# Nanobody substitutions against ribosomal protein L14e

The target is the archaeal 50S ribosomal protein L14e.

Target sequence: MFKPGLICRKTAGQEKGRVCIVLDVKDNLATIDGYVRKRKCNIGHLEPLASVELPNGASHEDILVLLEASGFKNGGIDKKKKAMKERWKKKSKAR

Starting nanobody, numbered sequentially along the chain: EVQLVESGGGLVQAGGSLRLSCVASGITIEDNALAWYRQPPGNERDWVATIYGEILAYADSVKGRFTVSRDNAKNTLYLQMNSLEPEDTATYYCWDFFSDIWGQGTLVTVSS

The predicted pose of the binder on its target:
């Protein structure tokens, strides 16, 4: 069932194969974010992979950390992954 | 230096339970994204569960049977495994996203 917190793979379009998470569902349209542009997407173009309980207000960065830590990878985005890890290292040390 | 040490693995009969521990040093578990992975004999390492802030995520194959949690006072990550099946047989690893450091692994064998 398509609902907020569903991790999916896109099955169509320019971003086919990229992993995302559903933020909201209205009718046949899901608002998605992740290794895709944040946008609305027809649920018929999404393949469910896993489900999480996503807190309200999760940022794009939080979503990427979740996907990466959960083994859902987006090939060819090493620079973003490295920068994201560096920011988390600084946040962890600042405490 | 980040260090993760797993323990709690062993031999258990199908339907049984085990609790795995991962003691962390060099990081504060509360502030990090941590995950359990497992590697079945002769296979690739598979994602099992992630804990990141208030987010808990589980692979479909373990959802409802496994629970990830942490004890911030002991800086320890746990994996409670219930209703174990022979297909759960694997070496279980904890992993820290920030440091990209893996523990040594702990072997779980589930007999029928």
């Amino acid at each position: 069932m398509f609902k907020p917190g569903l991790i999916c793979r896109k099955t169509a379009g320019q971003e086919k194969g990229r992993v995302c998470i559903v933020l909201d569902v209205k009718d046949n349209l899901a608002t998605i974010d992740g290794y895709v542009r944040k946008r609305k997407c027809n649920i018929g173009h999404l393949e469910p992979l896993a489900s999480v309980e996503l807190p309200n207000g999760a940022s794009h960065e939080d979503i990427l950390v979740l996907l990466e830590a959960s083994g859902f990878k987006n090939g060819g985005i090493d620079k973003k992954k490295k920068a994201m890890k560096e920011r988390w290292k600084k946040k962890s040390k600042a405490r | 230096e980040v260090q993760l040490v797993e323990s709690g693995g062993g031999l258990v009969q199908a339907g049984g339970s085990l609790r795995l521990s991962c003691v962390a040093s060099g990081i504060t578990i509360e502030d990090n994204a941590l995950a359990w992975y497992r590697q079945p004999p002769g296979n690739e390492r598979d994602w099992v569960a992630t804990i990141y802030g208030e987010i808990l995520a589980y692979a479909d194959s373990v959802k409802g049977r496994f629970t990830v949690s942490r004890d911030n006072a002991k800086n320890t990550l746990y994996l409670q495994m219930n209703s174990l099946e022979p297909e759960d047989t694997a070496t279980y690893y904890c992993w820290d996203f920030f440091s990209d450091i893996w523990g040594q692994g702990t072997l779980v064998t589930v007999s029928s």

All structures and binding outcomes here are predictions, with no measured affinities behind them.

## Thr50Tyr + Phe98Trp

Against the starting design, our initial reference, the predicted effect is strongly negative. In the reference, the binder's Thr50 (CDR2) packs against target Leu66 and hydrogen-bonds to Ser70 and the Ala69 backbone, while its Phe98 (CDR3) rests on target Trp88 and Lys89. The mutant cannot be placed reliably on the target. Both side chains grow, so crowding is plausible, but either could be responsible.

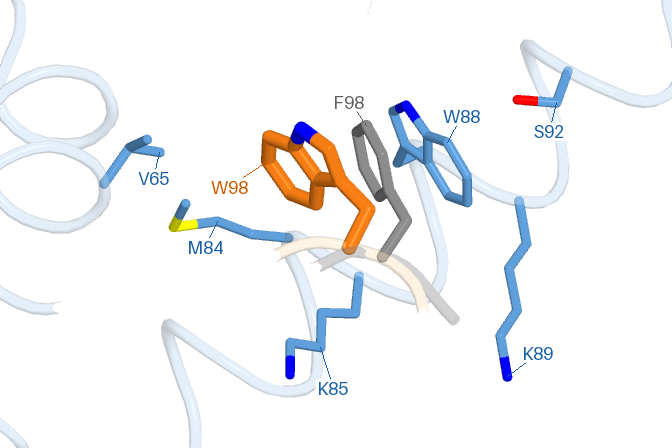
Phe98Trp (old side chain gray, new orange) with target residues in blue, including Lys85, Trp88 and Lys89. Here and below, any dashes link polar atoms that lie close in one sampled model; the text follows the consensus of the predictions, so the two can differ.

## Tyr58Asp

The predicted effect is neutral. Binder position 58, in CDR2, only grazes target Ala50 and Ser51 with either residue. Trading a ring for a small acid apparently matters little with so little contact.

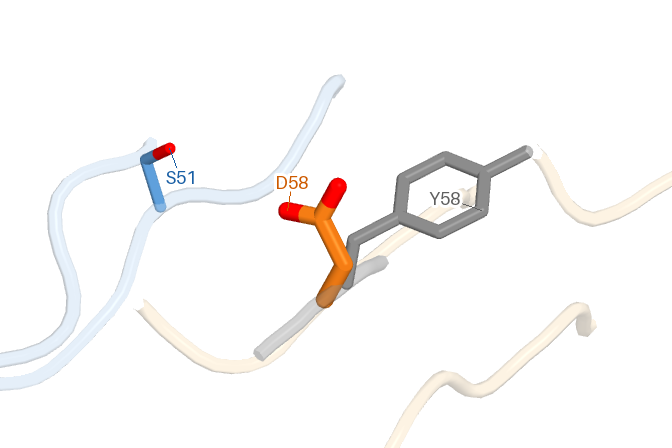
Tyr58Asp with target Ser51.

## Gly53Lys + Phe98Tyr

This pair has a positive predicted effect and becomes the reference. In the binder's CDR2, Gly53 had no lasting contact, whereas Lys53 packs against target Asp62 and forms a salt bridge with it. The ring at binder position 98 keeps target Trp88 and exchanges Lys89 for Lys85. The binder's Thr50 also gains target Ala69, and its Phe97 gains Lys81. Charge pairing is an attractive explanation, though neither substitution is tested alone.

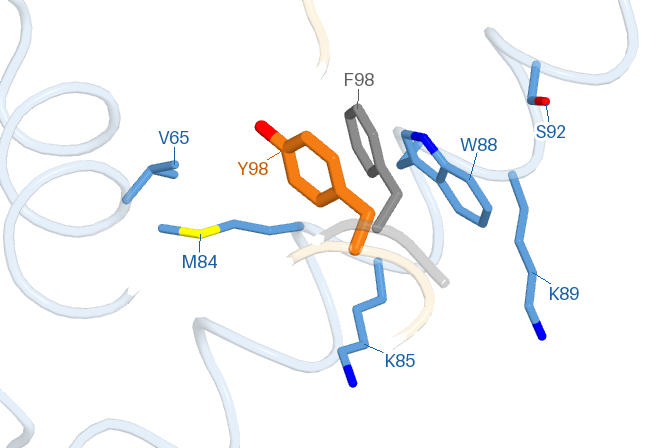
Phe98Tyr with target residues including Lys85, Trp88 and Lys89.

## Glu54Gly

Predicted binding is essentially unchanged. The binder's Glu54 (CDR2) brushes target Pro55, and glycine brushes target Glu53 instead. Binder Phe97 loses target Lys81 without evident cost, suggesting that these contacts are peripheral.

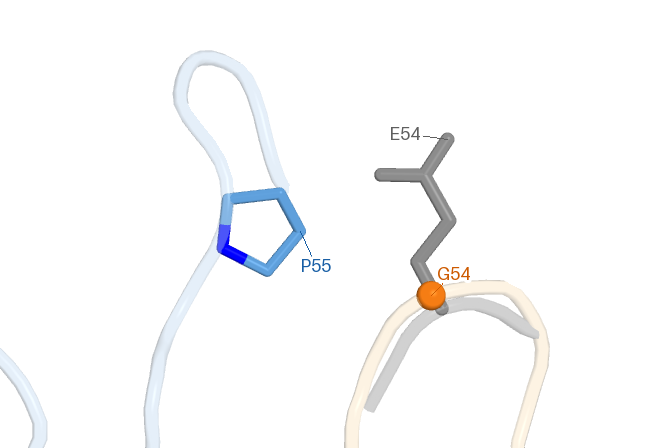
Glu54Gly with target Pro55.

## Ile27Leu

The prediction shows no appreciable effect. Ile27, in the binder's CDR1, lies against target Trp88, while leucine holds no consistent contact. This hydrophobic contact seems dispensable.

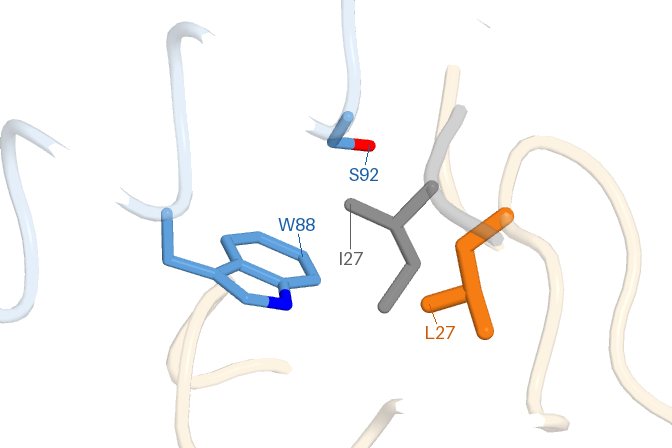
Ile27Leu with target Trp88 and Ser92.

## Asp31Ser

This substitution is neutral in the prediction. The binder's Asp31 (CDR1) paired with target Arg95 in the starting design but has no stable partner in the reference, so serine has little to disrupt. It skims target Trp88, while binder Asn32 leaves that ring and Phe97 leaves target Lys81.

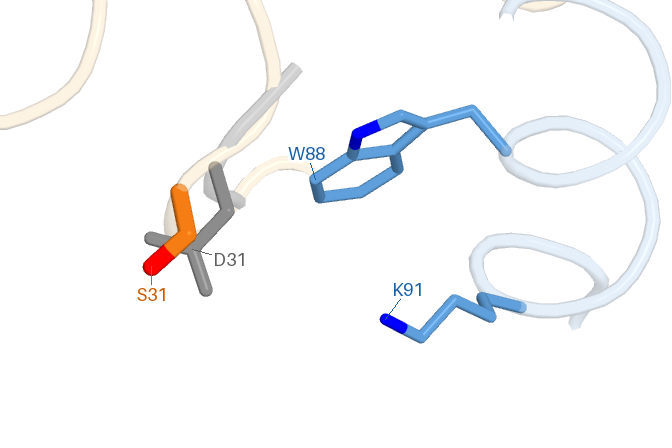
Asp31Ser with target Trp88 and Lys91.

## Ile55Gln + Tyr98Leu

The predicted effect is negative. The binder's Ile55 (CDR2) sits among target Val52, Pro55 and Leu66; glutamine keeps the latter two and exchanges Val52 for Leu54. Binder Leu98 retains target Lys85 and Trp88, adding Met84 and a backbone hydrogen bond to Lys85. Binder Leu56 gains packing and a backbone hydrogen bond with target Glu53, but Asn32 loses target Trp88 and framework Tyr37 loses its bond to the target's Ala69 backbone.

A polar amide in a hydrophobic patch, or the loss of an aromatic partner for Trp88, could outweigh the new contacts. The pair does not tell us which.

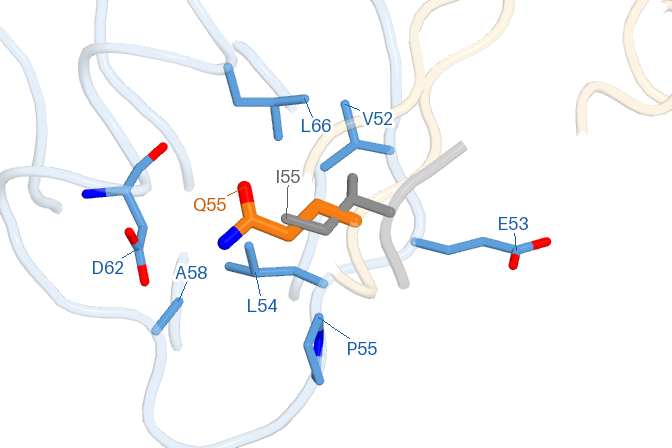
Ile55Gln with target residues including Val52, Leu54, Pro55 and Leu66.

## Asp31Arg + Tyr52Leu

Together these have a neutral predicted effect. Binder Arg31 now lies against target Arg95, bringing like charges together. In CDR2, Leu52 gives up the tyrosine's hydrogen bond to target Asp62, keeps its packing on Asp62 and Val65, and adds Leu66 and Trp88. Binder Asn32 and Phe97 again lose target Trp88 and Lys81, respectively. Broader hydrophobic contact may offset the losses, or all may be minor.

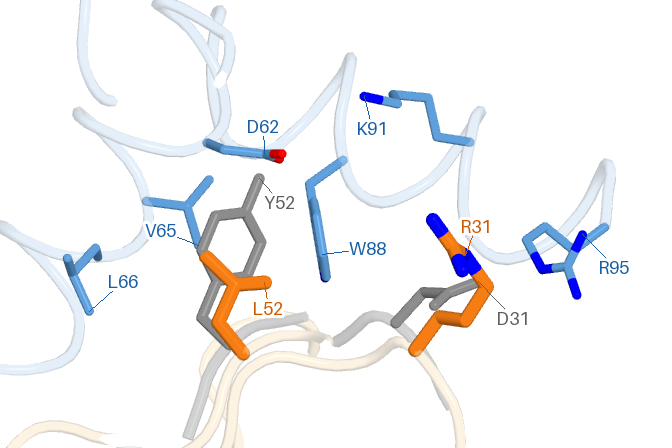
Tyr52Leu and Asp31Arg with target residues including Asp62, Val65, Trp88 and Arg95.

## Leu56Lys

The predicted effect is strongly positive, and this mutant becomes the reference. The binder's Leu56 (CDR2) only skirted the target strand at Val52 and Glu53. Lysine packs against Glu53, and their backbones hydrogen-bond. Binder Trp47, Thr50 and Ile55 gain packing on target Ala50, Leu66 and Leu54, respectively, while Tyr37 and Thr50 give up bonds to the target backbone at Gly71 and Ala69.

CDR2 appears to settle more closely along the strand. Lysine's charge may suit its acidic neighbor, although no salt bridge appears. The backbone bond is unlikely to be the whole explanation, since leucine also made it in Ile55Gln + Tyr98Leu.

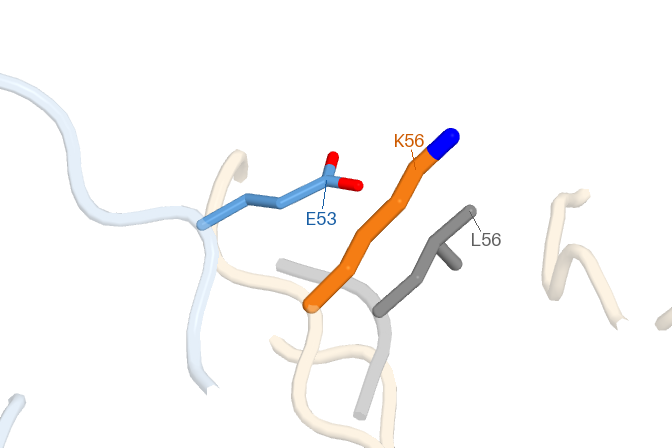
Leu56Lys with target Glu53.

## Ile27Val + Asn32Gly

Shortening these CDR1 side chains makes no real difference to predicted binding. Binder Ile27 was just touching target Ser92; Val27 has no persistent contact, nor does either residue at 32. A salt bridge appears between binder Asp100 and target Lys85 without a net benefit.

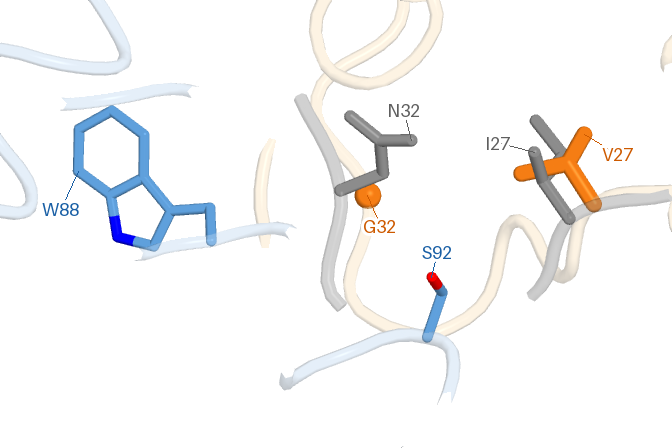
Ile27Val and Asn32Gly with target Trp88 and Ser92.

## Tyr52Phe

The predicted effect is again neutral. Removing the binder's hydroxyl removes the hydrogen bond to target Asp62, but the ring still covers Asp62 and Val65, and binder Asp31 regains its salt bridge with target Arg95. Together with the leucine mutant, this suggests that position 52 supplies mainly packing.

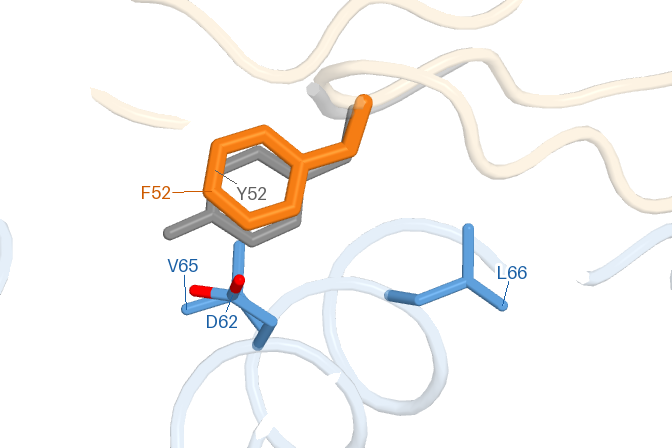
Tyr52Phe with target Asp62, Val65 and Leu66.

## Ala57Tyr

Here the predicted effect is sharply negative. The binder's Ala57 (CDR2) fits against target Val52 and Leu66. Tyrosine keeps both and adds packing on target Glu53 and a hydrogen bond to its backbone, but the binder shifts. Binder Tyr37, Trp47 and Thr50 gain bonds to the target backbone at Glu68 or Ala69, while Trp47 loses target Ala50 and Phe72, and Thr50 loses Leu66. The ring probably needs more room than the site offers.

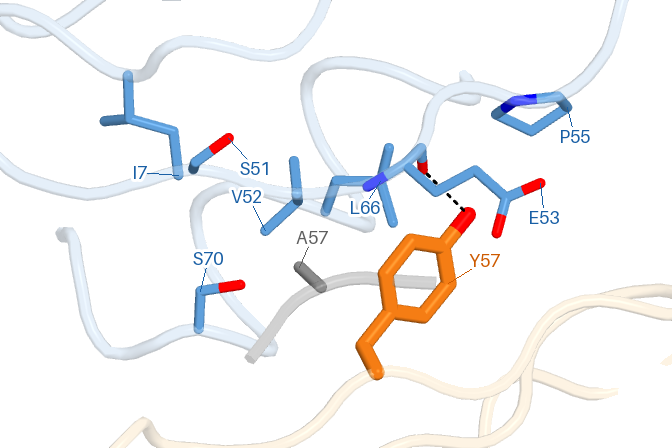
Ala57Tyr with target residues including Val52, Glu53 and Leu66.

## Ala57Thr

This smaller step also has a strongly negative predicted effect. Threonine retains target Val52 and Leu66 and hydrogen-bonds to Ser70, and binder Thr50 recovers its bond to the target's Ala69 backbone. However, the packing gained with Leu56Lys disappears: binder Trp47 on target Ala50, Thr50 on Leu66, and Ile55 on Leu54. Even a small branched side chain seems to unseat CDR2.

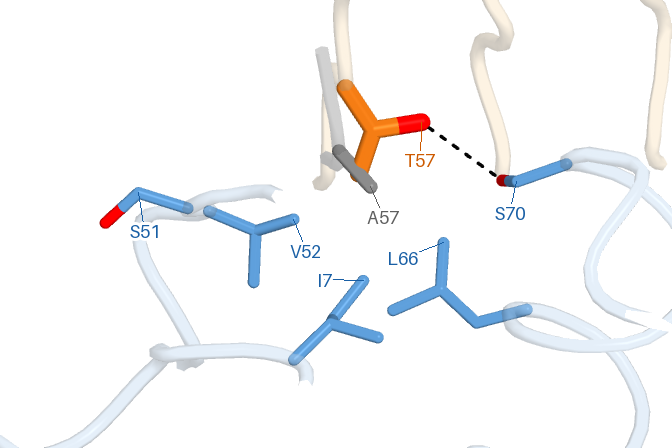
Ala57Thr with target residues including Val52, Leu66 and Ser70.

## Tyr58Val + Ser99Arg

The mutant's predicted effect is negative. Binder position 58 keeps the backbone hydrogen bond it now makes with target Ser51, and position 99 (CDR3) has no regular contact as serine or arginine. The binder's framework Lys63 approaches target Lys3, which might be repulsive, but the contacts do not clearly explain the decline.

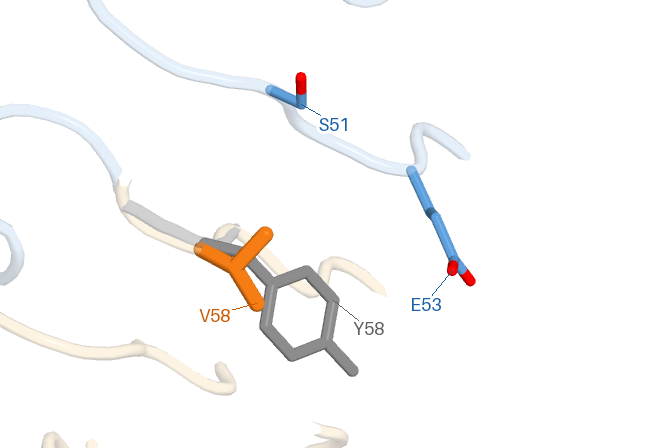
Tyr58Val with target Ser51 and Glu53.

## Tyr58Phe + Phe97Trp

The net predicted effect is neutral. Binder Phe58 preserves the backbone bond to target Ser51 and adds packing on Glu53. In CDR3, Trp97 keeps the phenylalanine's contacts with target Val65, Glu68 and Ala69, reaches Met84 and Lys85, and hydrogen-bonds to Lys85 through its backbone. Binder Lys63 again nears target Lys3. More contact does not necessarily improve a prediction.

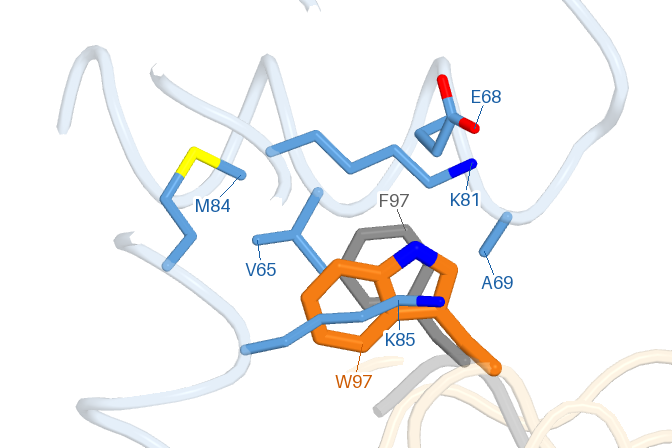
Phe97Trp with target residues including Val65, Glu68, Ala69, Met84 and Lys85.

## Lys56Arg + Asp100Val

A large negative effect is predicted. Binder Arg56 hardly reaches target Glu53, losing the lysine's packing and backbone bond. In CDR3, Asp100 had no settled contact and valine only grazes target Lys85. Binder Thr50 and Ala57 leave target Leu66, and Ile55 leaves Leu54, while the earlier bonds from Tyr37 and Thr50 to the target backbone return.

This resembles a reversal of Leu56Lys, suggesting that positive charge alone is insufficient at 56, though Asp100Val may contribute.

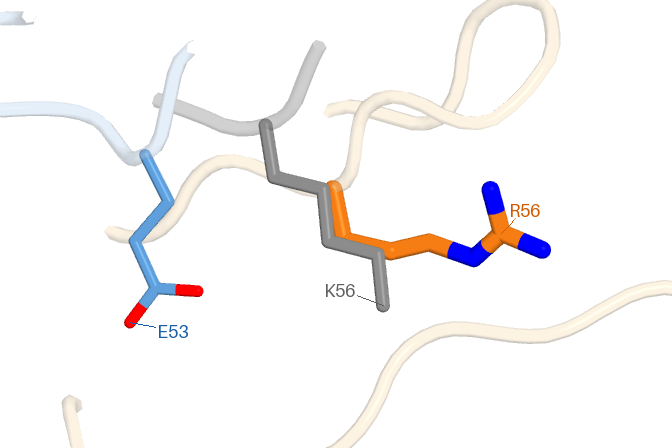
Lys56Arg with target Glu53.

## Thr50Asn

The predicted effect of this substitution is strongly negative. Asparagine keeps the threonine's hydrogen bond to target Ser70 and its contact with Ala69, but loses Leu66. Binder Ile55, Lys56 and Ala57 also lose packing on target Leu54, Glu53 and Leu66, respectively. Threonine's compact shape and methyl group probably support CDR2 in a way that an amide cannot.

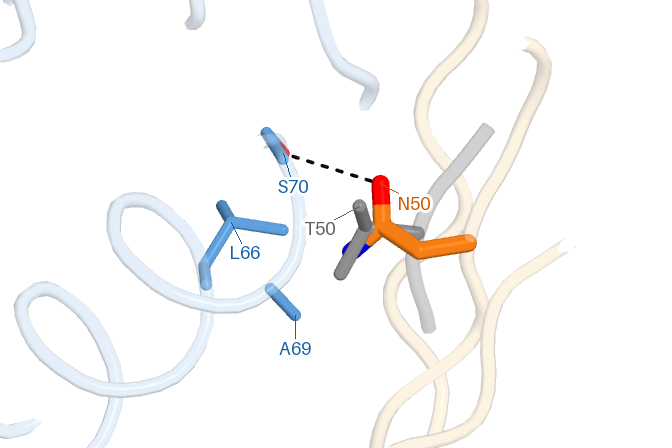
Thr50Asn with target Leu66, Ala69 and Ser70.

## Asp31Leu + Ala57Gly

In the prediction, this pair is markedly negative. Binder Leu31 replaces an unengaged aspartate and only brushes target Trp88, Lys91 and Ser92. Gly57 loses the alanine's packing on target Val52 and Leu66, remaining in faint contact with the strand. Binder Ile55 gains target Val52, but Thr50 loses Leu66. Since position 31 tolerated other changes, the missing methyl at 57 is the likelier cause, though it is not isolated.

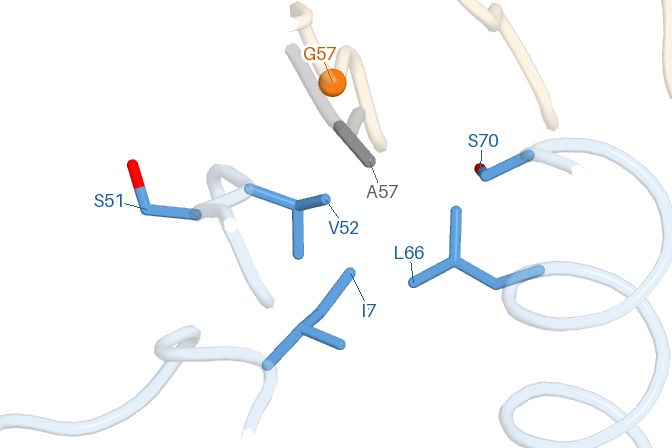
Ala57Gly with target residues including Ser51, Val52 and Leu66.

## Ile55Met + Phe97Tyr

The predicted effect is positive, making this mutant the reference. Binder Met55 keeps the isoleucine's contacts with target Leu54, Pro55 and Leu66 and extends to Val52 and Asp62. Tyr97 retains target Val65, Glu68 and Ala69 and adds a hydrogen bond to Glu68. Binder Lys63 lies near target Lys3 here too, so that approach does not preclude a gain. A flexible hydrophobic chain may fill the patch better, and a hydroxyl suits the neighboring acid, but their contributions cannot be separated.

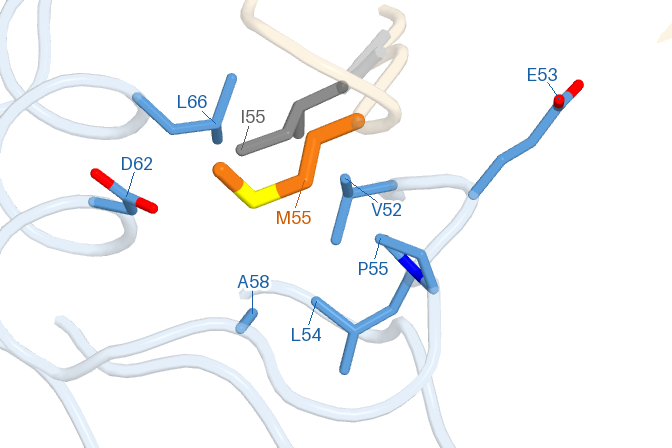
Ile55Met with target residues including Val52, Leu54, Pro55, Asp62 and Leu66.

## The final design

The best design carries Gly53Lys + Ile55Met + Leu56Lys + Phe97Tyr + Phe98Tyr. Its predicted binding is far better than that of the starting nanobody, and its interface is modelled with confidence.

Final sequence: EVQLVESGGGLVQAGGSLRLSCVASGITIEDNALAWYRQPPGNERDWVATIYKEMKAYADSVKGRFTVSRDNAKNTLYLQMNSLEPEDTATYYCWDYYSDIWGQGTLVTVSS

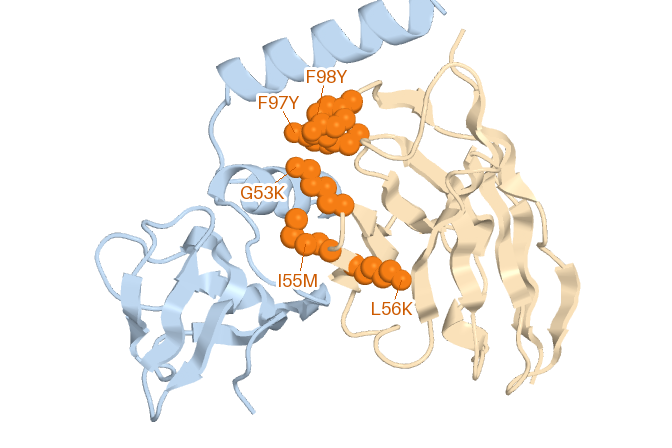
The final complex, with the target pale blue, the binder pale orange and side chains that differ from the start as orange spheres.

## What this target wants from a binder

The predictions favor a CDR2 seated closely between the target's Ala50–Glu53 strand and the helix bearing Asp62, Leu66 and Ser70. Binder Thr50 and Ala57 look the most demanding: threonine combines packing on target Leu66 with a bond to Ser70, and alanine's methyl fits against Val52 and Leu66. Lysine is favored at binder position 56, beside target Glu53, with the backbones of 56 and 58 bonding to the strand.

Around this core, the favored binder residues are a hydrophobic side chain at 52 over target Val65, lysine at 53 facing Asp62, methionine at 55 in the patch around Leu54 and Pro55, and tyrosines at 97 and 98 against Glu68 and Trp88. The support for 53, 55, 97 and 98 comes from paired substitutions. Binder Tyr37, Trp47 and Trp95 add contacts around target Ala69 and Ser70 but are never varied, while the tested CDR1 positions and Glu54 appear tolerant.

The predictions argue against changing side-chain size at binder position 57 or enlarging 50 and, less certainly, against glutamine at 55 or arginine at 56. Above all, they disfavor gaining a hydrogen bond at the expense of CDR2's packing around target Leu66.